An alanine, with only a methyl group for a side chain, sat on a helix in the middle of the site, and a nanobody's aromatic rings gathered around it. It belonged to our target, a fructose-2,6-bisphosphatase from Alphaproteobacteria.

Here is the target sequence: MRLIYFSHPEVVIDPAVPVPDWSLTAPGRARLAPLVALGWPGDGVRIVASPERKAQETAAALGRPFVTDPETGEIDRSSTGYLPAAEHERQADLLFAHPQDSANGWERAVDAQARMVAALARHGAGGDLLFVGHGAVGTLLWCHVSGRPIARAEDQPRGGCVWMAEGDQGGWRPLHPWRPVEALD

And here is the starting nanobody, 121 residues long: QVQLQESGGGLVQPGGSLRLSCAASGFTFSDNPMYWVRQAPEKGLEWVSTIDAGNNTTIYKESVKGRFTVSRDNAKNTLYLQMNSLKPEDAAQYYCATNAQVGNVPSRLYRGQGTQVTVSS

Numbering runs sequentially along each chain and follows no antibody scheme. Every structure and every effect on binding was computed, and none was measured.

That alanine was A37. At the start, the binder's Y35, in CDR1, lay against target V36 and A37. From the binder's framework, V37 met target A37 and L38, L45 met L38, and W47 covered A33, P34 and A37. In CDR2, binder I59 rested on target A30.

## Variant 1: P106W

Should P106W be made, the prediction ran, recognition of the target would deteriorate. This proline in the binder's CDR3 had only grazed target P65, and with tryptophan the complex could not be placed reliably. Proline restricts the backbone, so it may have mattered more for the loop's shape than for its contact.

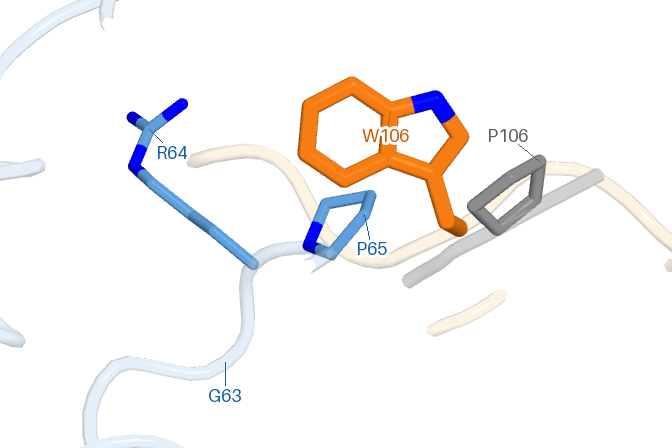
P106W, with the old side chain in gray, the new one in orange, and target G63, R64 and P65 in blue. Here and below, any dashes link polar atoms that lie close in one sampled model; the description keeps to bonds found in a majority of the models.

## Variant 2: R108L

What R108L did to predicted binding, relative to the start, was reduce it. The CDR3 arginine had brushed target G63, while the leucine variant had no dependable pose. So faint a contact did little to explain the loss.

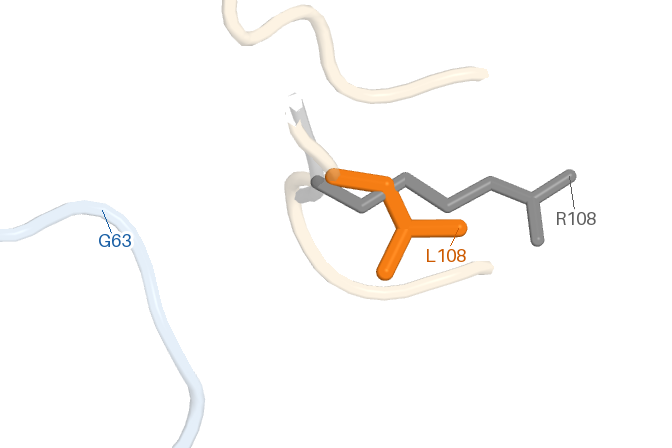
R108L, laid onto the earlier design's pose, beside target G63.

## Variant 3: P106T

The calculation placed P106T below the starting design. The light touch on target P65 gave way to an uncertain binding geometry. A large aromatic and a small polar residue had now both fallen short, which suggested that the loop benefited from proline itself.

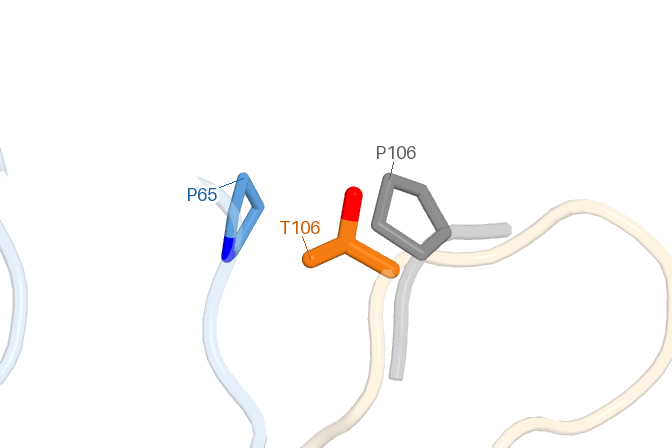
P106T, shown with target P65.

## Variant 4: S107V

After S107V, the binder was predicted to hold the target more tightly than the start did. In CDR3, serine had skimmed target G63, R64 and P65, and valine skimmed only G63 and R64. The contacts did not explain the gain, though a branched side chain may have steadied the loop. This became the best design so far.

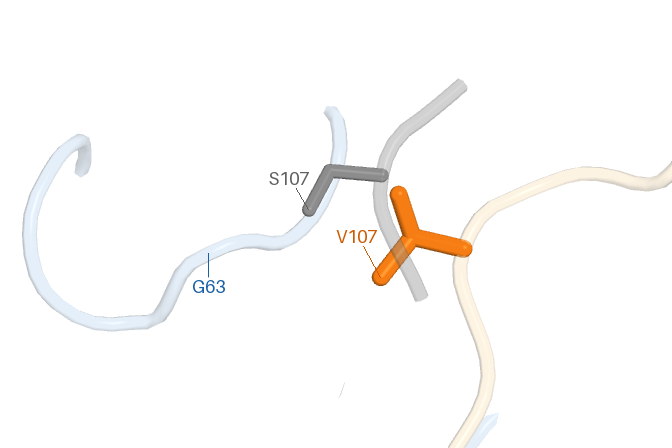
S107V, shown with target G63.

## Variant 5: Y35L

For predicted binding, Y35L was strongly detrimental. The CDR1 tyrosine had lain against target V36 and A37, and with leucine no trustworthy arrangement emerged. Leucine is hydrophobic too, but it probably could not replace the broad, flat face of a ring on this helix.

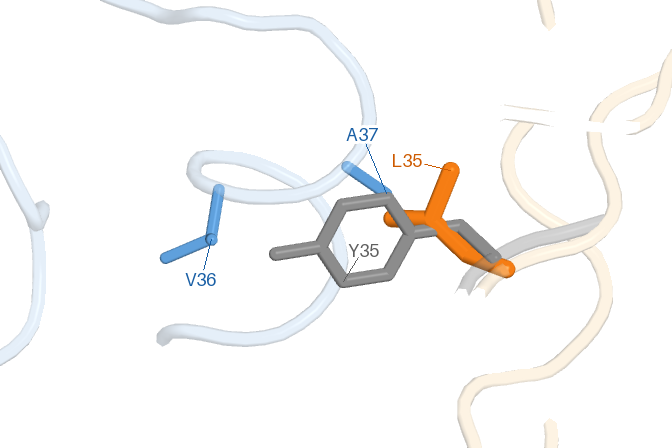
Y35L, superimposed on the earlier design's pose, with target V36 and A37.

## Variant 6: V107P

With V107P, recognition of the target was expected to continue about unaltered. The binder's valine had lightly touched target G63 and R64, whereas proline kept no consistent contact. Perhaps both served by limiting the motion of CDR3. Valine stayed.

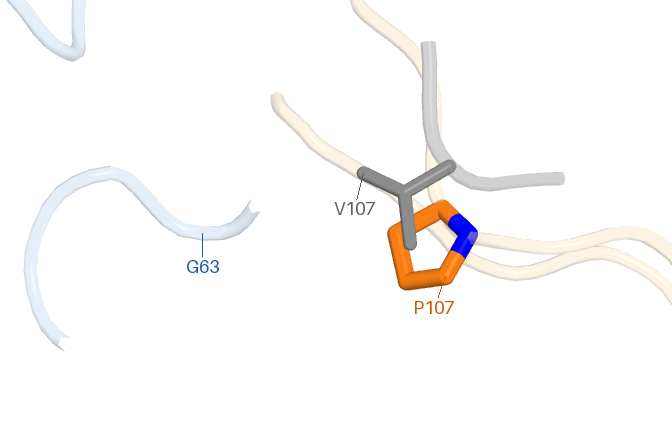
V107P, shown with target G63.

## Variant 7: R108I

R108I sharply reduced modelled binding relative to the best design so far. In that design the binder's arginine just reached target D43, and with isoleucine the pose was unresolved. Like leucine, isoleucine removed a positive charge, which may have been costly near an aspartate.

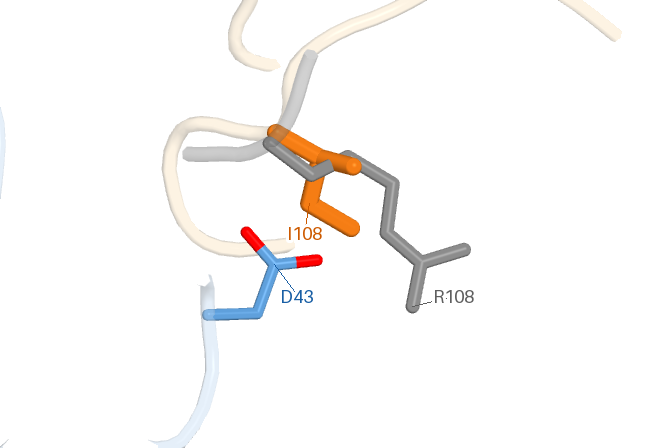
R108I, laid onto the earlier design's pose, beside target D43.

## Variant 8: A97M

The prediction put A97M far below the best design so far. At the base of CDR3, the binder's alanine had made glancing contact with target A37, and the methionine variant could not be positioned with confidence. There was probably no room for a long side chain so near the helix.

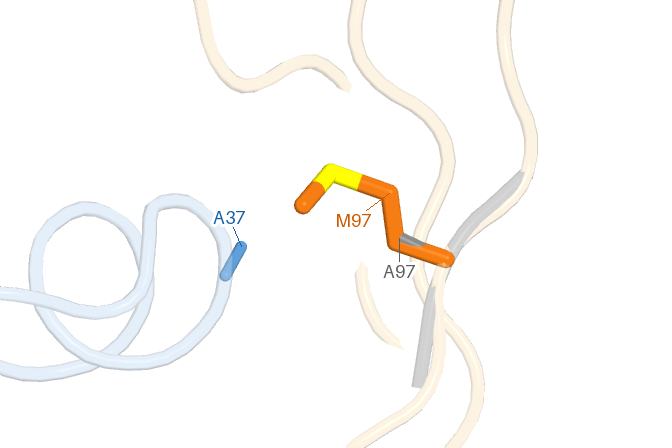
A97M, overlaid on the earlier design's pose, with target A37.

## Variant 9: N99S

After N99S, the modelled binder held on about as tightly as the best design so far. The CDR3 asparagine had formed a hydrogen bond to the backbone of target V36, which the shorter serine scarcely reached. In this setting the bond seemed dispensable, but with nothing gained, asparagine was kept.

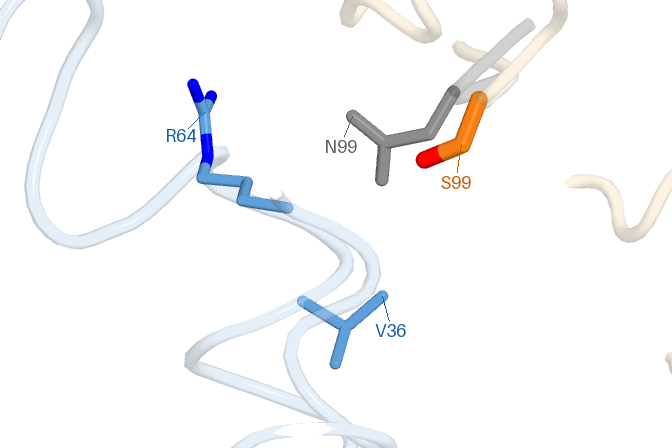
N99S, shown with target V36 and R64.

## Variant 10: N99D

For computed binding, N99D was severely detrimental. The hydrogen bond to target V36 gave way to a complex with no reliable geometry. Aspartate resembles asparagine in shape, but it is charged and cannot donate to a backbone carbonyl. Since serine had been tolerated, the likelier problem was a negative charge held against the helix.

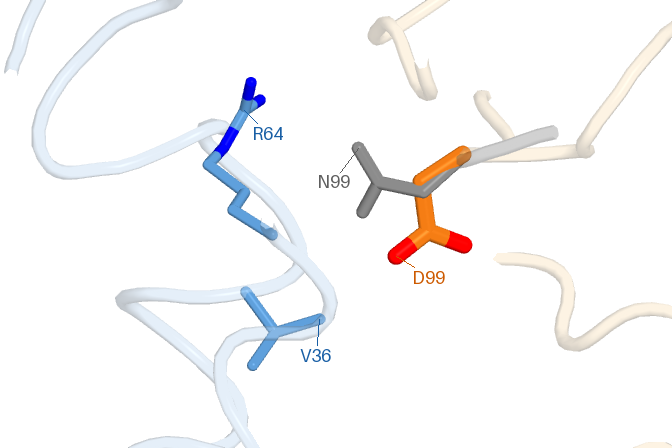
N99D, laid onto the earlier design's pose, with target V36 and R64.

## Variant 11: I59V

Were I59V made, recognition was predicted to improve greatly. The CDR2 isoleucine had rested on target A30 and A33, while valine, one carbon smaller, only grazed A33. Elsewhere, binder L109 gained a backbone hydrogen bond to target D43. Less local contact thus went with a better result, possibly because the trimmed side chain let the nanobody settle differently. I59V was carried forward with S107V.

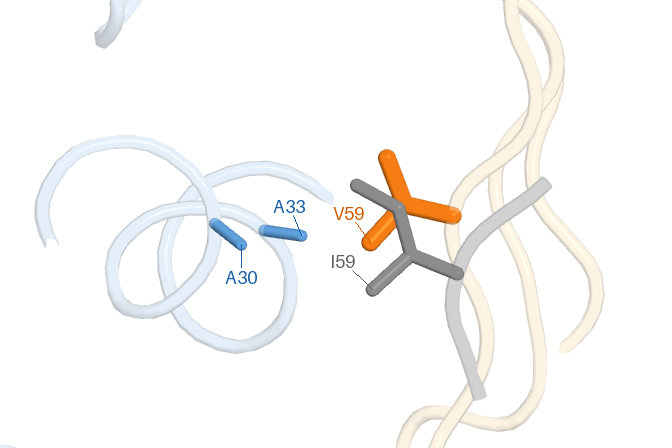
I59V, shown with target A30 and A33.

## Variant 12: Y35D

What Y35D did to predicted binding was reduce it drastically. The binder's ring had covered target V36 and A37, and aspartate left the pose in doubt. A short, charged side chain was presumably a poor partner for those nonpolar residues.

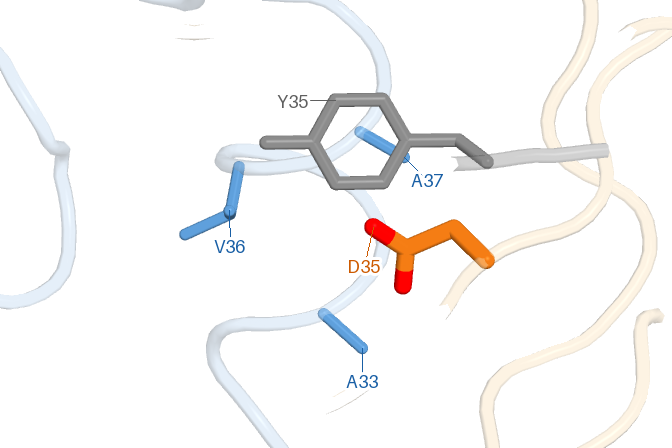
Y35D, shown with target A33, V36 and A37.

## Variant 13: L109T

The calculation placed L109T above the best design so far. The CDR3 leucine had leaned on target L38 and G39. Threonine gave up L38, kept G39 and the backbone hydrogen bond to D43, and added a hydrogen bond to target R64. A small side chain with a hydroxyl apparently suited these polar loops, and the mutation was retained.

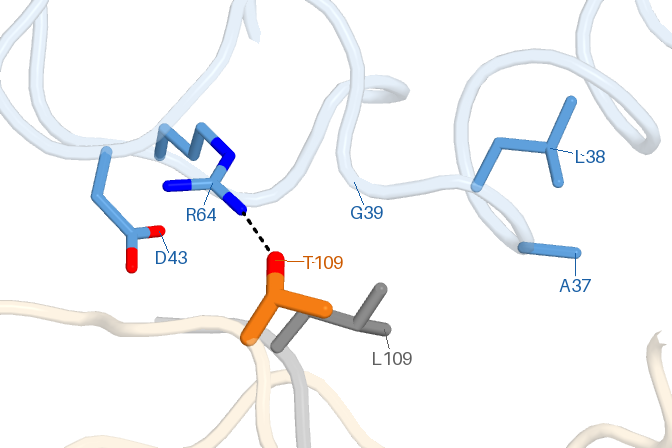
L109T, shown with target A37, L38, G39, D43 and R64.

## Variant 14: R108H

After R108H, the binder was expected to hold on more loosely than the best design so far. By now its arginine lay against target D43 and formed a salt bridge with it. Histidine kept the packing but offered a hydrogen bond instead. Being mostly uncharged at neutral pH, it probably could not match the attraction of an ion pair.

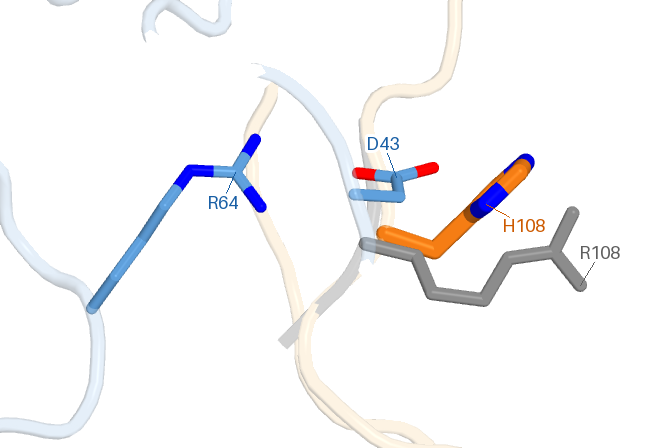
R108H, shown with target D43 and R64.

## Variant 15: Y35F

For predicted binding, Y35F was essentially neutral. Phenylalanine covered target V36 and A37 as tyrosine had, although binder N99 lost a hydrogen bond it had acquired to target R64. Set beside leucine and aspartate, this suggested that the ring mattered and its hydroxyl was optional. Tyrosine remained.

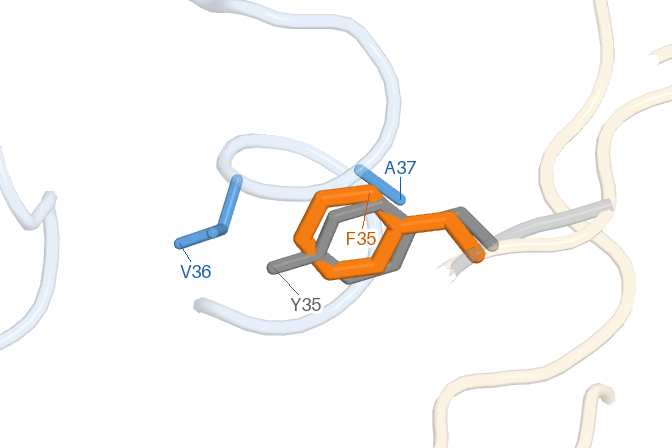
Y35F, shown with target V36 and A37.

## Variant 16: R108Y

Should R108Y be made, recognition was expected to deteriorate. Tyrosine still pressed against target D43, and binder T109 gained a hydrogen bond to that aspartate, but the salt bridge was gone. Every replacement tried here had lacked arginine's full positive charge, the simplest reading of why each fell short.

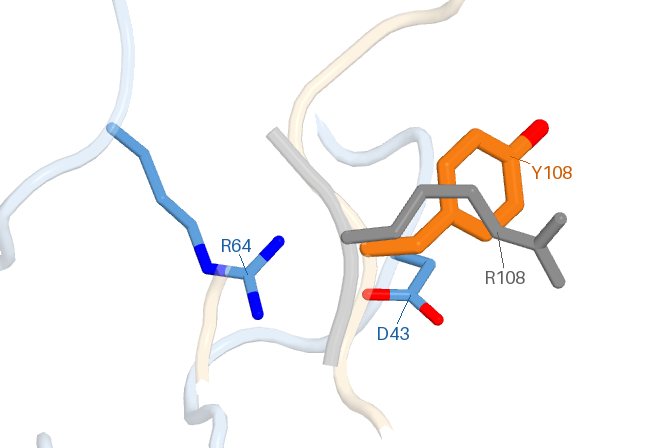
R108Y, shown with target D43 and R64.

## Variant 17: N99S

N99S, now in a design carrying I59V and L109T, greatly reduced predicted binding. Asparagine had been hydrogen bonded to both the backbone of target V36 and to target R64, and serine only brushed them.

Recall that the same mutation had earlier made little difference, and that Y35F had shed the R64 bond without evident cost. Perhaps either bond could be spared, but not both. A mutation tolerated in one design was no guarantee for the next.

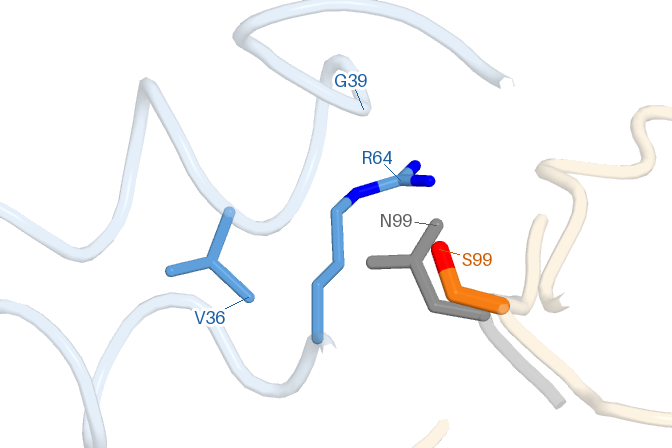
N99S, shown with target V36, G39 and R64.

## Variant 18: T109K

The prediction put T109K far below the best design so far. The binder's threonine had sat against target G39 and made hydrogen bonds with D43 and R64, whereas lysine yielded no convincing pose. Its length may have crowded the site, and its positive charge may have been repelled by R64. Threonine stayed.

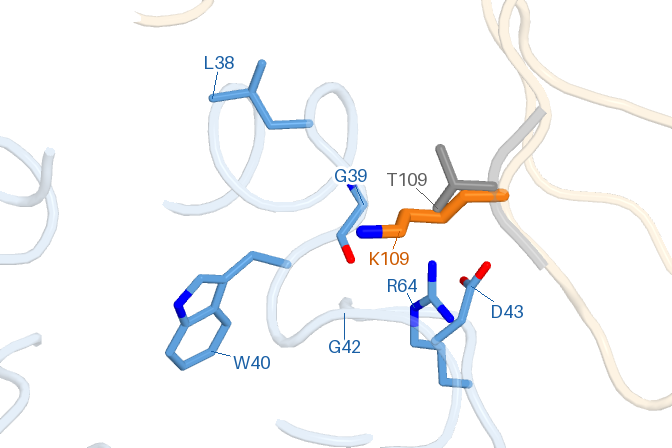
T109K, laid onto the earlier design's pose, with target L38, G39, W40, G42, D43 and R64.

## The design and its target

The best design overall was variant 13, which combined I59V, S107V and L109T. Its predicted binding ranked far above that of the start, and its interface was modelled with confidence.

Here is its sequence: QVQLQESGGGLVQPGGSLRLSCAASGFTFSDNPMYWVRQAPEKGLEWVSTIDAGNNTTVYKESVKGRFTVSRDNAKNTLYLQMNSLKPEDAAQYYCATNAQVGNVPVRTYRGQGTQVTVSS

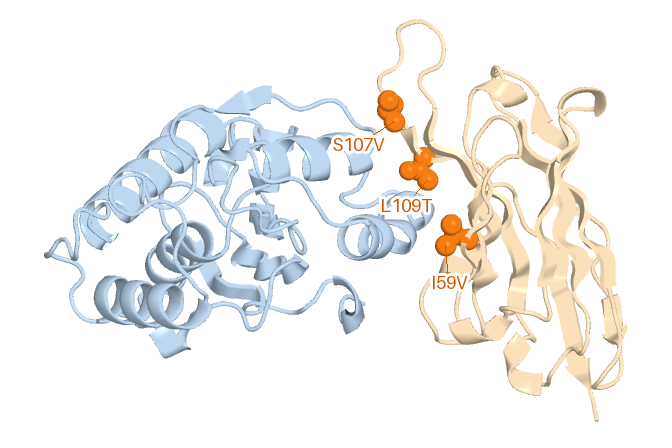
The whole final complex, with the target in pale blue, the binder in pale orange, and the side chains changed by I59V, S107V and L109T as orange spheres.

So what did this target want from a binder? Along its helix, from A33 to L38, the predictions favored a nonpolar, aromatic surface built from binder Y35, V37 and W47. Position 35 did best with a ring, either tyrosine or phenylalanine, while V37 and W47 were never varied. Nearby, smaller side chains were preferred, alanine over methionine at 97 and valine over isoleucine at 59.

Toward the target's loops, the predictions favored well-matched polar groups in CDR3. Binder N99 linked the backbone of target V36 with R64, binder R108 paired its charge with D43, and binder T109 fitted against G39 while bonding to D43 and R64. Binder V107 rested on target R64 and P65, though proline had done about as well when tried.

The changes to avoid, by these predictions, were removing the ring at 35, adding bulk at 97, shortening or charging the asparagine at 99, replacing the proline at 106, giving up the positive charge at 108, and putting a long, positive side chain at 109.